Engineer: A glutamate one place from the end of the target chain is held by several binder side chains at once. The target is a HEPN domain-containing protein from the Bacteroidota/Chlorobiota group, and the binder is a nanobody, numbered sequentially.

Target: MNEQTRMDYIKYRFEKAYESLNDAKLLAQNKRWNSCVNRLYYAAFYSVIALLLTDNYDGLTHDGTRSQFNLKYIKDGKIDKEFGKLYSKLFDWRQKGDYGDLFDFTEEQVSPLINPTEKLLIEIQKRIIISTEE

Starting nanobody: QVQLQESGGGLVQPGGSLRLSCAASGFTSTIIIMRWYRQAPGEEREFVAFIDVDSGSTNYADSVKGRFTISRDNGKNTLYLQMNSLKPEDTAVYFCVAHLPGFYKSWGQGTQVTVSS

Structure prediction before any mutation:
Amino acid sequence: MNEQTRMDYIKYRFEKAYESLNDAKLLAQNKRWNSCVNRLYYAAFYSVIALLLTDNYDGLTHDGTRSQFNLKYIKDGKIDKEFGKLYSKLFDWRQKGDYGDLFDFTEEQVSPLINPTEKLLIEIQKRIIISTEE
Amino acid sequence: QVQLQESGGGLVQPGGSLRLSCAASGFTSTIIIMRWYRQAPGEEREFVAFIDVDSGSTNYADSVKGRFTISRDNGKNTLYLQMNSLKPEDTAVYFCVAHLPGFYKSWGQGTQVTVSS
């Protein structure tokens, strides 16, 4: 895959990430907190998938994506470990919200995750820019 | 949208100094990284330096390390490139670039730097 084609693919992944983040914000406005968590997780997930494409990882599962993100970027401090904690929380909470268990998330739990998730997307974009445009 | 305007280019003798400026206007709070690139005639565009807008972290091409300094004027949204100990191989059009969320970029029009005796 040539570099321009790879960068176009990364951009498409980030379009999905930002769409999911915007959906999360709309769901929060409508007090749909379980759905908001779901969209925050997918915003983070699509951004991490794009980052891992710079390392030639593709076809990863949700667990595989989390493992590679932690191993490649969190463990050695390339991305601040607080973002790793955020990703793991969204990963776990998305599963609780998706499977129709009796757990309902509240505004107090979810609303504080919106801005940090947007910051995660920006930090991942900066990492991609550093690795691909020097 | 973000608009960028470079200034400060010109003719200078080897060993001389110049300070380039890049004034940013528009939605400047969305800028996440700023860079300088340069392009000599017949050559590909070359990375020179970058600055992370939030952290202030910087990086430089090996060819300019120790001679060039990138900085920002907090509150005026102006990017600078202080160029010292200039050499003929630094002759190029210098471009300011702003990186925006979603992988969008804004480019300035460029300013000519010519290093010649």

Analyst: That is the target's Glu133, at the end of a mostly helical site. Nothing here is measured: structures and binding effects alike come from computation. Each variant is compared with the reference, the best design so far.

Engineer: The binder's Tyr104, in CDR3, has no lasting target contact. Tell me whether Y104K leaves binding better or worse.

Analyst: Neither; predicted binding is about equal. Lysine finds no steady partner either.

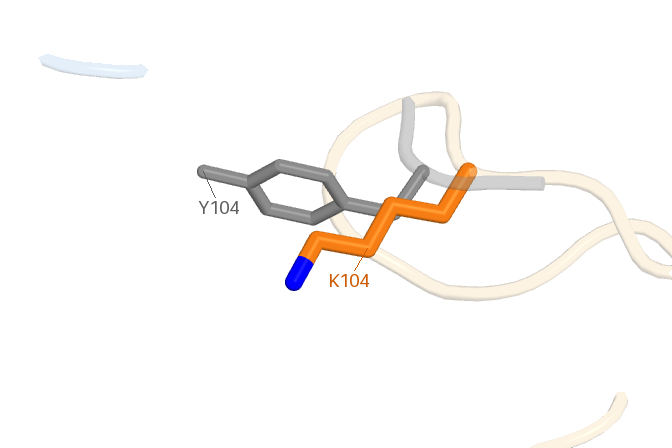
Y104K, with no target residue near enough to draw; close-ups show old side chains gray, new ones orange and target residues blue. These views use one predicted model apiece and draw its polar contacts as dashes; the text counts only contacts that most of the models share.

Engineer: Pro101 in CDR3 grazes the target's Tyr18 and Gln125. Does P101Y weaken binding?

Analyst: No, predicted binding is essentially unchanged. Tyrosine lies against Tyr18 and Ile122 and hydrogen-bonds to Glu118. Losses elsewhere, including binder Arg35's salt bridge to Glu133, may offset that.

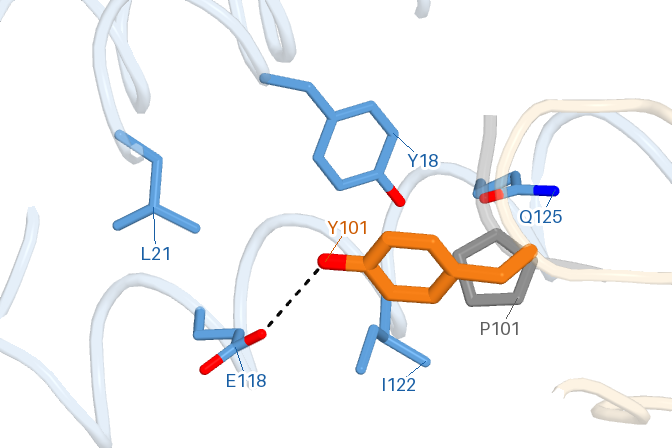
P101Y with target Tyr18, Leu21, Glu118, Ile122 and Gln125.

Engineer: Ile32 in CDR1 rests against the target's Ile122, Gln125 and Lys126. Rate I32V together with P101I.

Analyst: Neutral, by prediction. Valine keeps Ile122 and Lys126 but loses Gln125, while isoleucine meets Tyr18. Their separate effects are unknown.

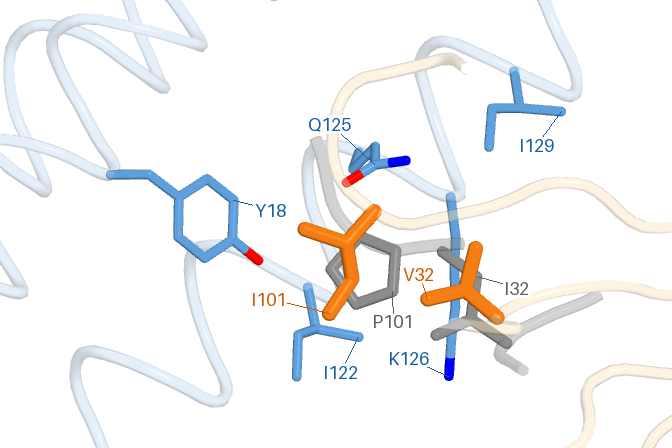
I32V and P101I with target Tyr18, Ile122, Gln125, Lys126 and Ile129.

Engineer: Asp52 in CDR2 forms a salt bridge with the target's Lys126. Characterise the effect of D52W.

Analyst: Neutral: modelled binding hardly moves. Tryptophan covers Lys126, Ile129 and Ile130, perhaps replacing the charge pair with nonpolar contact.

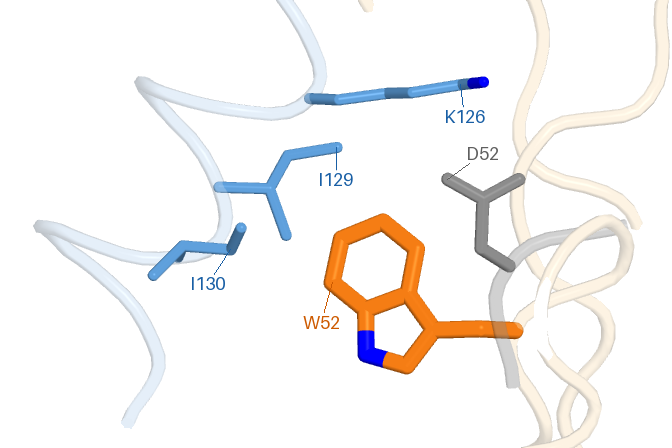
D52W with target Lys126, Ile129 and Ile130.

Engineer: Asn59 in CDR2 hydrogen-bonds to the target's Glu134. Is N59S better or worse?

Analyst: Neither, as computed. The shorter serine only brushes Glu134, so that bond seems dispensable here.

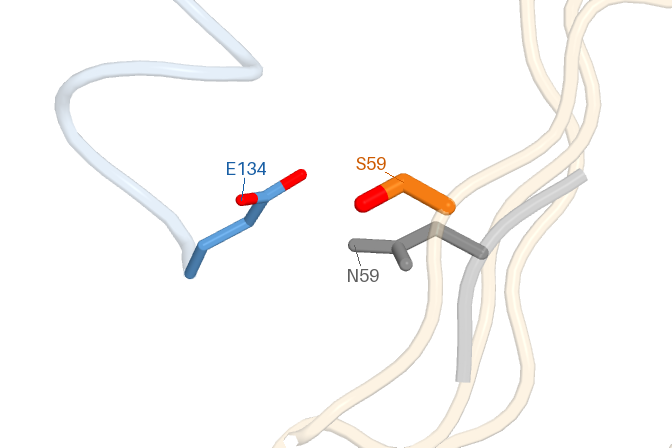
N59S with target Glu134.

Engineer: Arg35 in CDR1 forms salt bridges with the target's Glu133 and Glu134 and hydrogen-bonds to Glu133's backbone. Does R35P make a weaker binder?

Analyst: Yes, it is predicted weaker. Proline holds none of those contacts and, lacking a backbone NH, may also disturb the binder's strand.

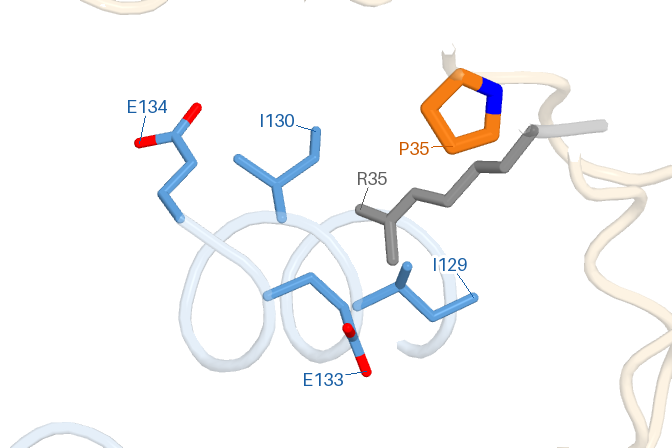
R35P with target Ile129, Ile130, Glu133 and Glu134.

Engineer: Rate R35Y with N59V, replacing both that arginine and the asparagine bonded to Glu134.

Analyst: Very harmful, the prediction says. No reliable bound arrangement emerges, so contacts cannot explain it, and neither swap can be blamed alone.

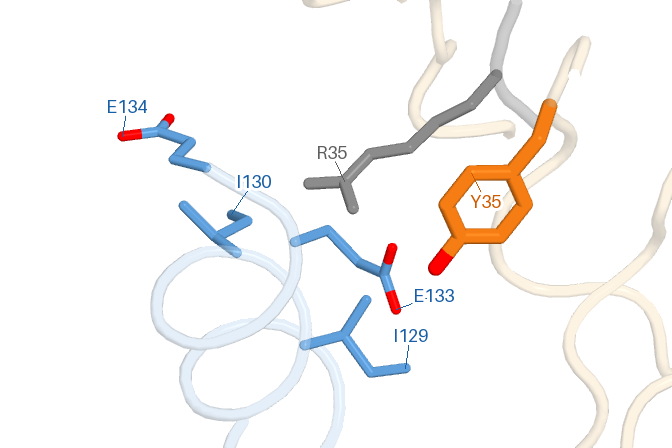
R35Y with target Ile129, Ile130, Glu133 and Glu134.

Engineer: Characterise R35I with P101F, replacing the arginine at the glutamates and the proline near Tyr18.

Analyst: Favourable: predicted binding improves, and this variant becomes the reference. Ile35 leans on Glu133, while Phe101 nestles among the target's Phe14, Tyr18, Leu21, Glu118, Leu121 and Ile122. Burying that largely hydrophobic patch plausibly helps, though neither swap is isolated. Arginine's salt bridges are evidently not indispensable.

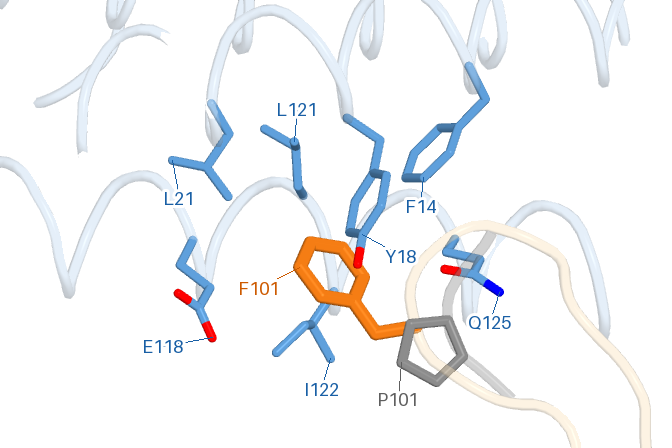
P101F with target Phe14, Tyr18, Leu21, Glu118, Leu121, Ile122 and Gln125.

Engineer: Phe50 in CDR2 now touches the target's Ile130. Tell me whether F50H is better or worse.

Analyst: Better, as modelled, so it joins the reference. Histidine keeps Ile130 and hydrogen-bonds to Glu134. The binder's Phe47 and Asn59 regain Glu134, and its Tyr37 regains Glu133's backbone. A polar ring probably suits this boundary between hydrophobic and acidic surface.

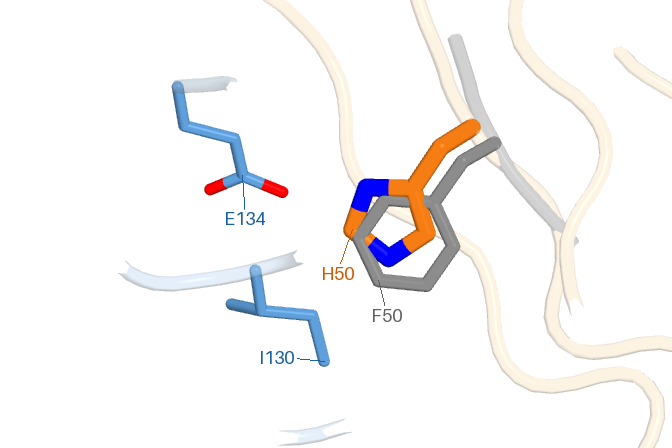
F50H with target Ile130 and Glu134.

Engineer: Ile33 in CDR1 sits against the target's Lys126 and Ile129. Does I33T weaken binding?

Analyst: Yes, predicted binding is weaker. The smaller, more polar threonine only skims both, probably leaving their nonpolar surfaces less covered.

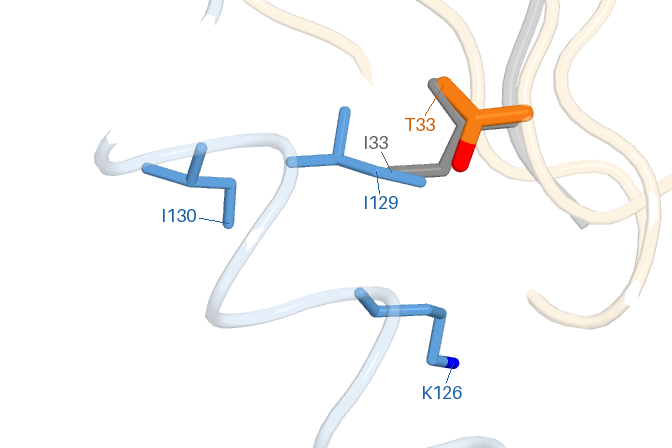
I33T with target Lys126, Ile129 and Ile130.

Engineer: Rate I33S, at that same isoleucine.

Analyst: Strongly harmful, by prediction. Serine makes no lasting contact, and the binder's Tyr37 and Phe47 lose the terminal glutamates. Nonpolar bulk here may help seat the neighbouring interface.

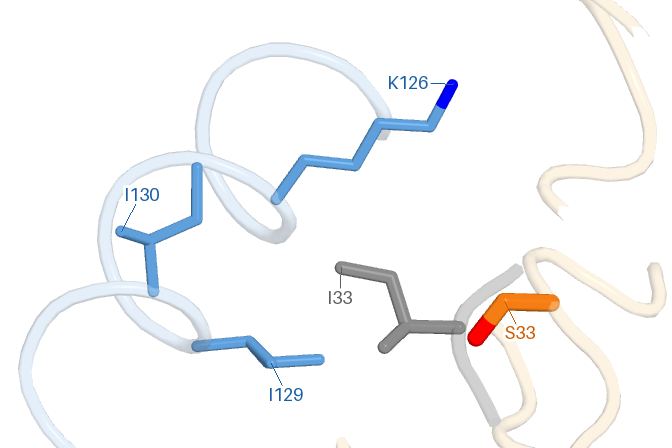
I33S with target Lys126, Ile129 and Ile130.

Engineer: The binder's Ile35 leans on Glu133. Characterise the effect of I35M.

Analyst: Favourable: computed binding improves, and the reference takes this swap. Methionine only brushes Ile129, Glu133 and Glu134, so its own contacts explain little. The binder's His99 now hydrogen-bonds to Glu133 and His50 settles against Glu134; a flexible chain may give them room.

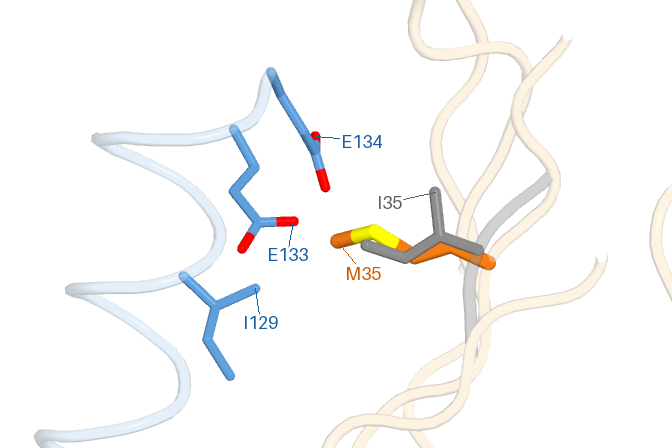
I35M with target Ile129, Glu133 and Glu134.

Engineer: In this reference, Tyr104 touches the target's Tyr18. Is Y104H better or worse?

Analyst: Neither; expected binding is about equal. Histidine loses that contact, which apparently contributes little.

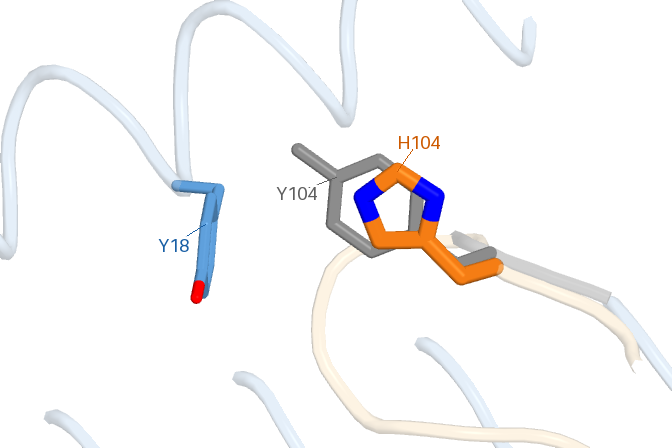
Y104H with target Tyr18.

Engineer: Leu100 in CDR3 hydrogen-bonds through its backbone to the target's Gln125. Does L100A weaken binding?

Analyst: No, predicted binding stays level. Alanine keeps the bond, suggesting the backbone does the work.

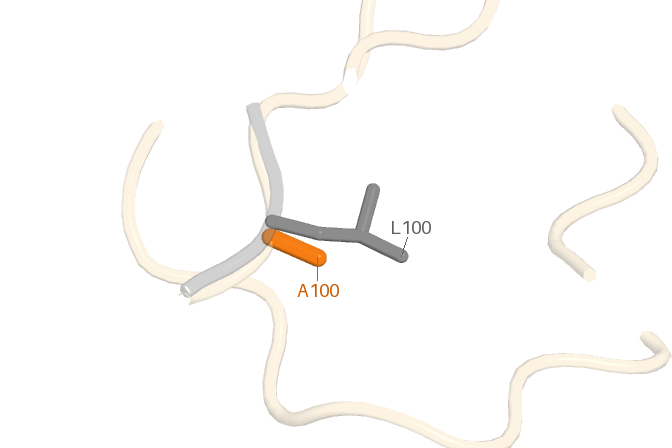
L100A, with no target residue near enough to draw.

Engineer: Ile32 still meets the target's Ile122, Gln125 and Lys126. Rate I32Y.

Analyst: Very harmful, as modelled. Tyrosine keeps Gln125 and Lys126 but loses Ile122. The binder's Phe101 also loses Phe14 and Leu21, and His99 its hydrogen bond to Glu133. The bulky ring may push CDR3 out of position.

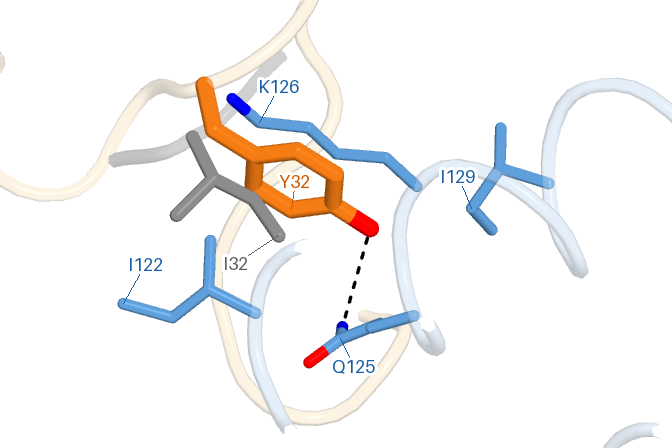
I32Y with target Ile122, Gln125, Lys126 and Ile129.

Engineer: Characterise I33L, at the isoleucine touching Lys126 and Ile129.

Analyst: Neutral: predicted binding is much the same. Leucine loses Lys126 but keeps Ile129, and its similar size and hydrophobicity probably suffice.

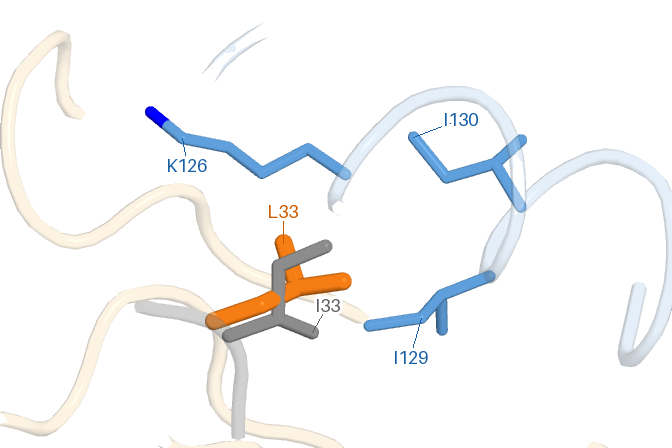
I33L with target Lys126, Ile129 and Ile130.

Engineer: Which design is best overall?

Analyst: The one carrying R35M, F50H and P101F. It is predicted to bind far better than the start, with a confidently modelled interface.

Its sequence: QVQLQESGGGLVQPGGSLRLSCAASGFTSTIIIMMWYRQAPGEEREFVAHIDVDSGSTNYADSVKGRFTISRDNGKNTLYLQMNSLKPEDTAVYFCVAHLFGFYKSWGQGTQVTVSS

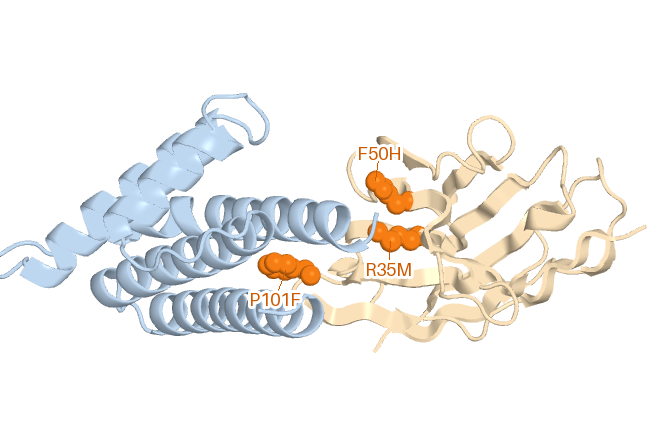
The final complex, target pale blue and binder pale orange, with side chains that differ from the start as orange spheres.

Engineer: What does this target want from a binder?

Analyst: The predictions favor hydrophobic cover along its helices and polar partners at its acidic end. Binder Phe101 fills the patch around Phe14, Tyr18 and Ile122, though its gain comes in a paired swap and tyrosine alone brings none. Phe103 lies alongside, and the CDR3 backbone holds Gln125. Position 32 suits a compact aliphatic side chain, and 33 needs isoleucine or leucine against Ile129.

At Glu133 and Glu134, the favored arrangement is histidine at 50 and flexible methionine at 35, with Tyr37, His99 and Lys105 supplying further polar contacts. Positions 52, 59, 100 and 104 tolerate the single swaps tried. Avoid small polar residues at 33, tyrosine at 32, proline at 35, and R35Y combined with N59V.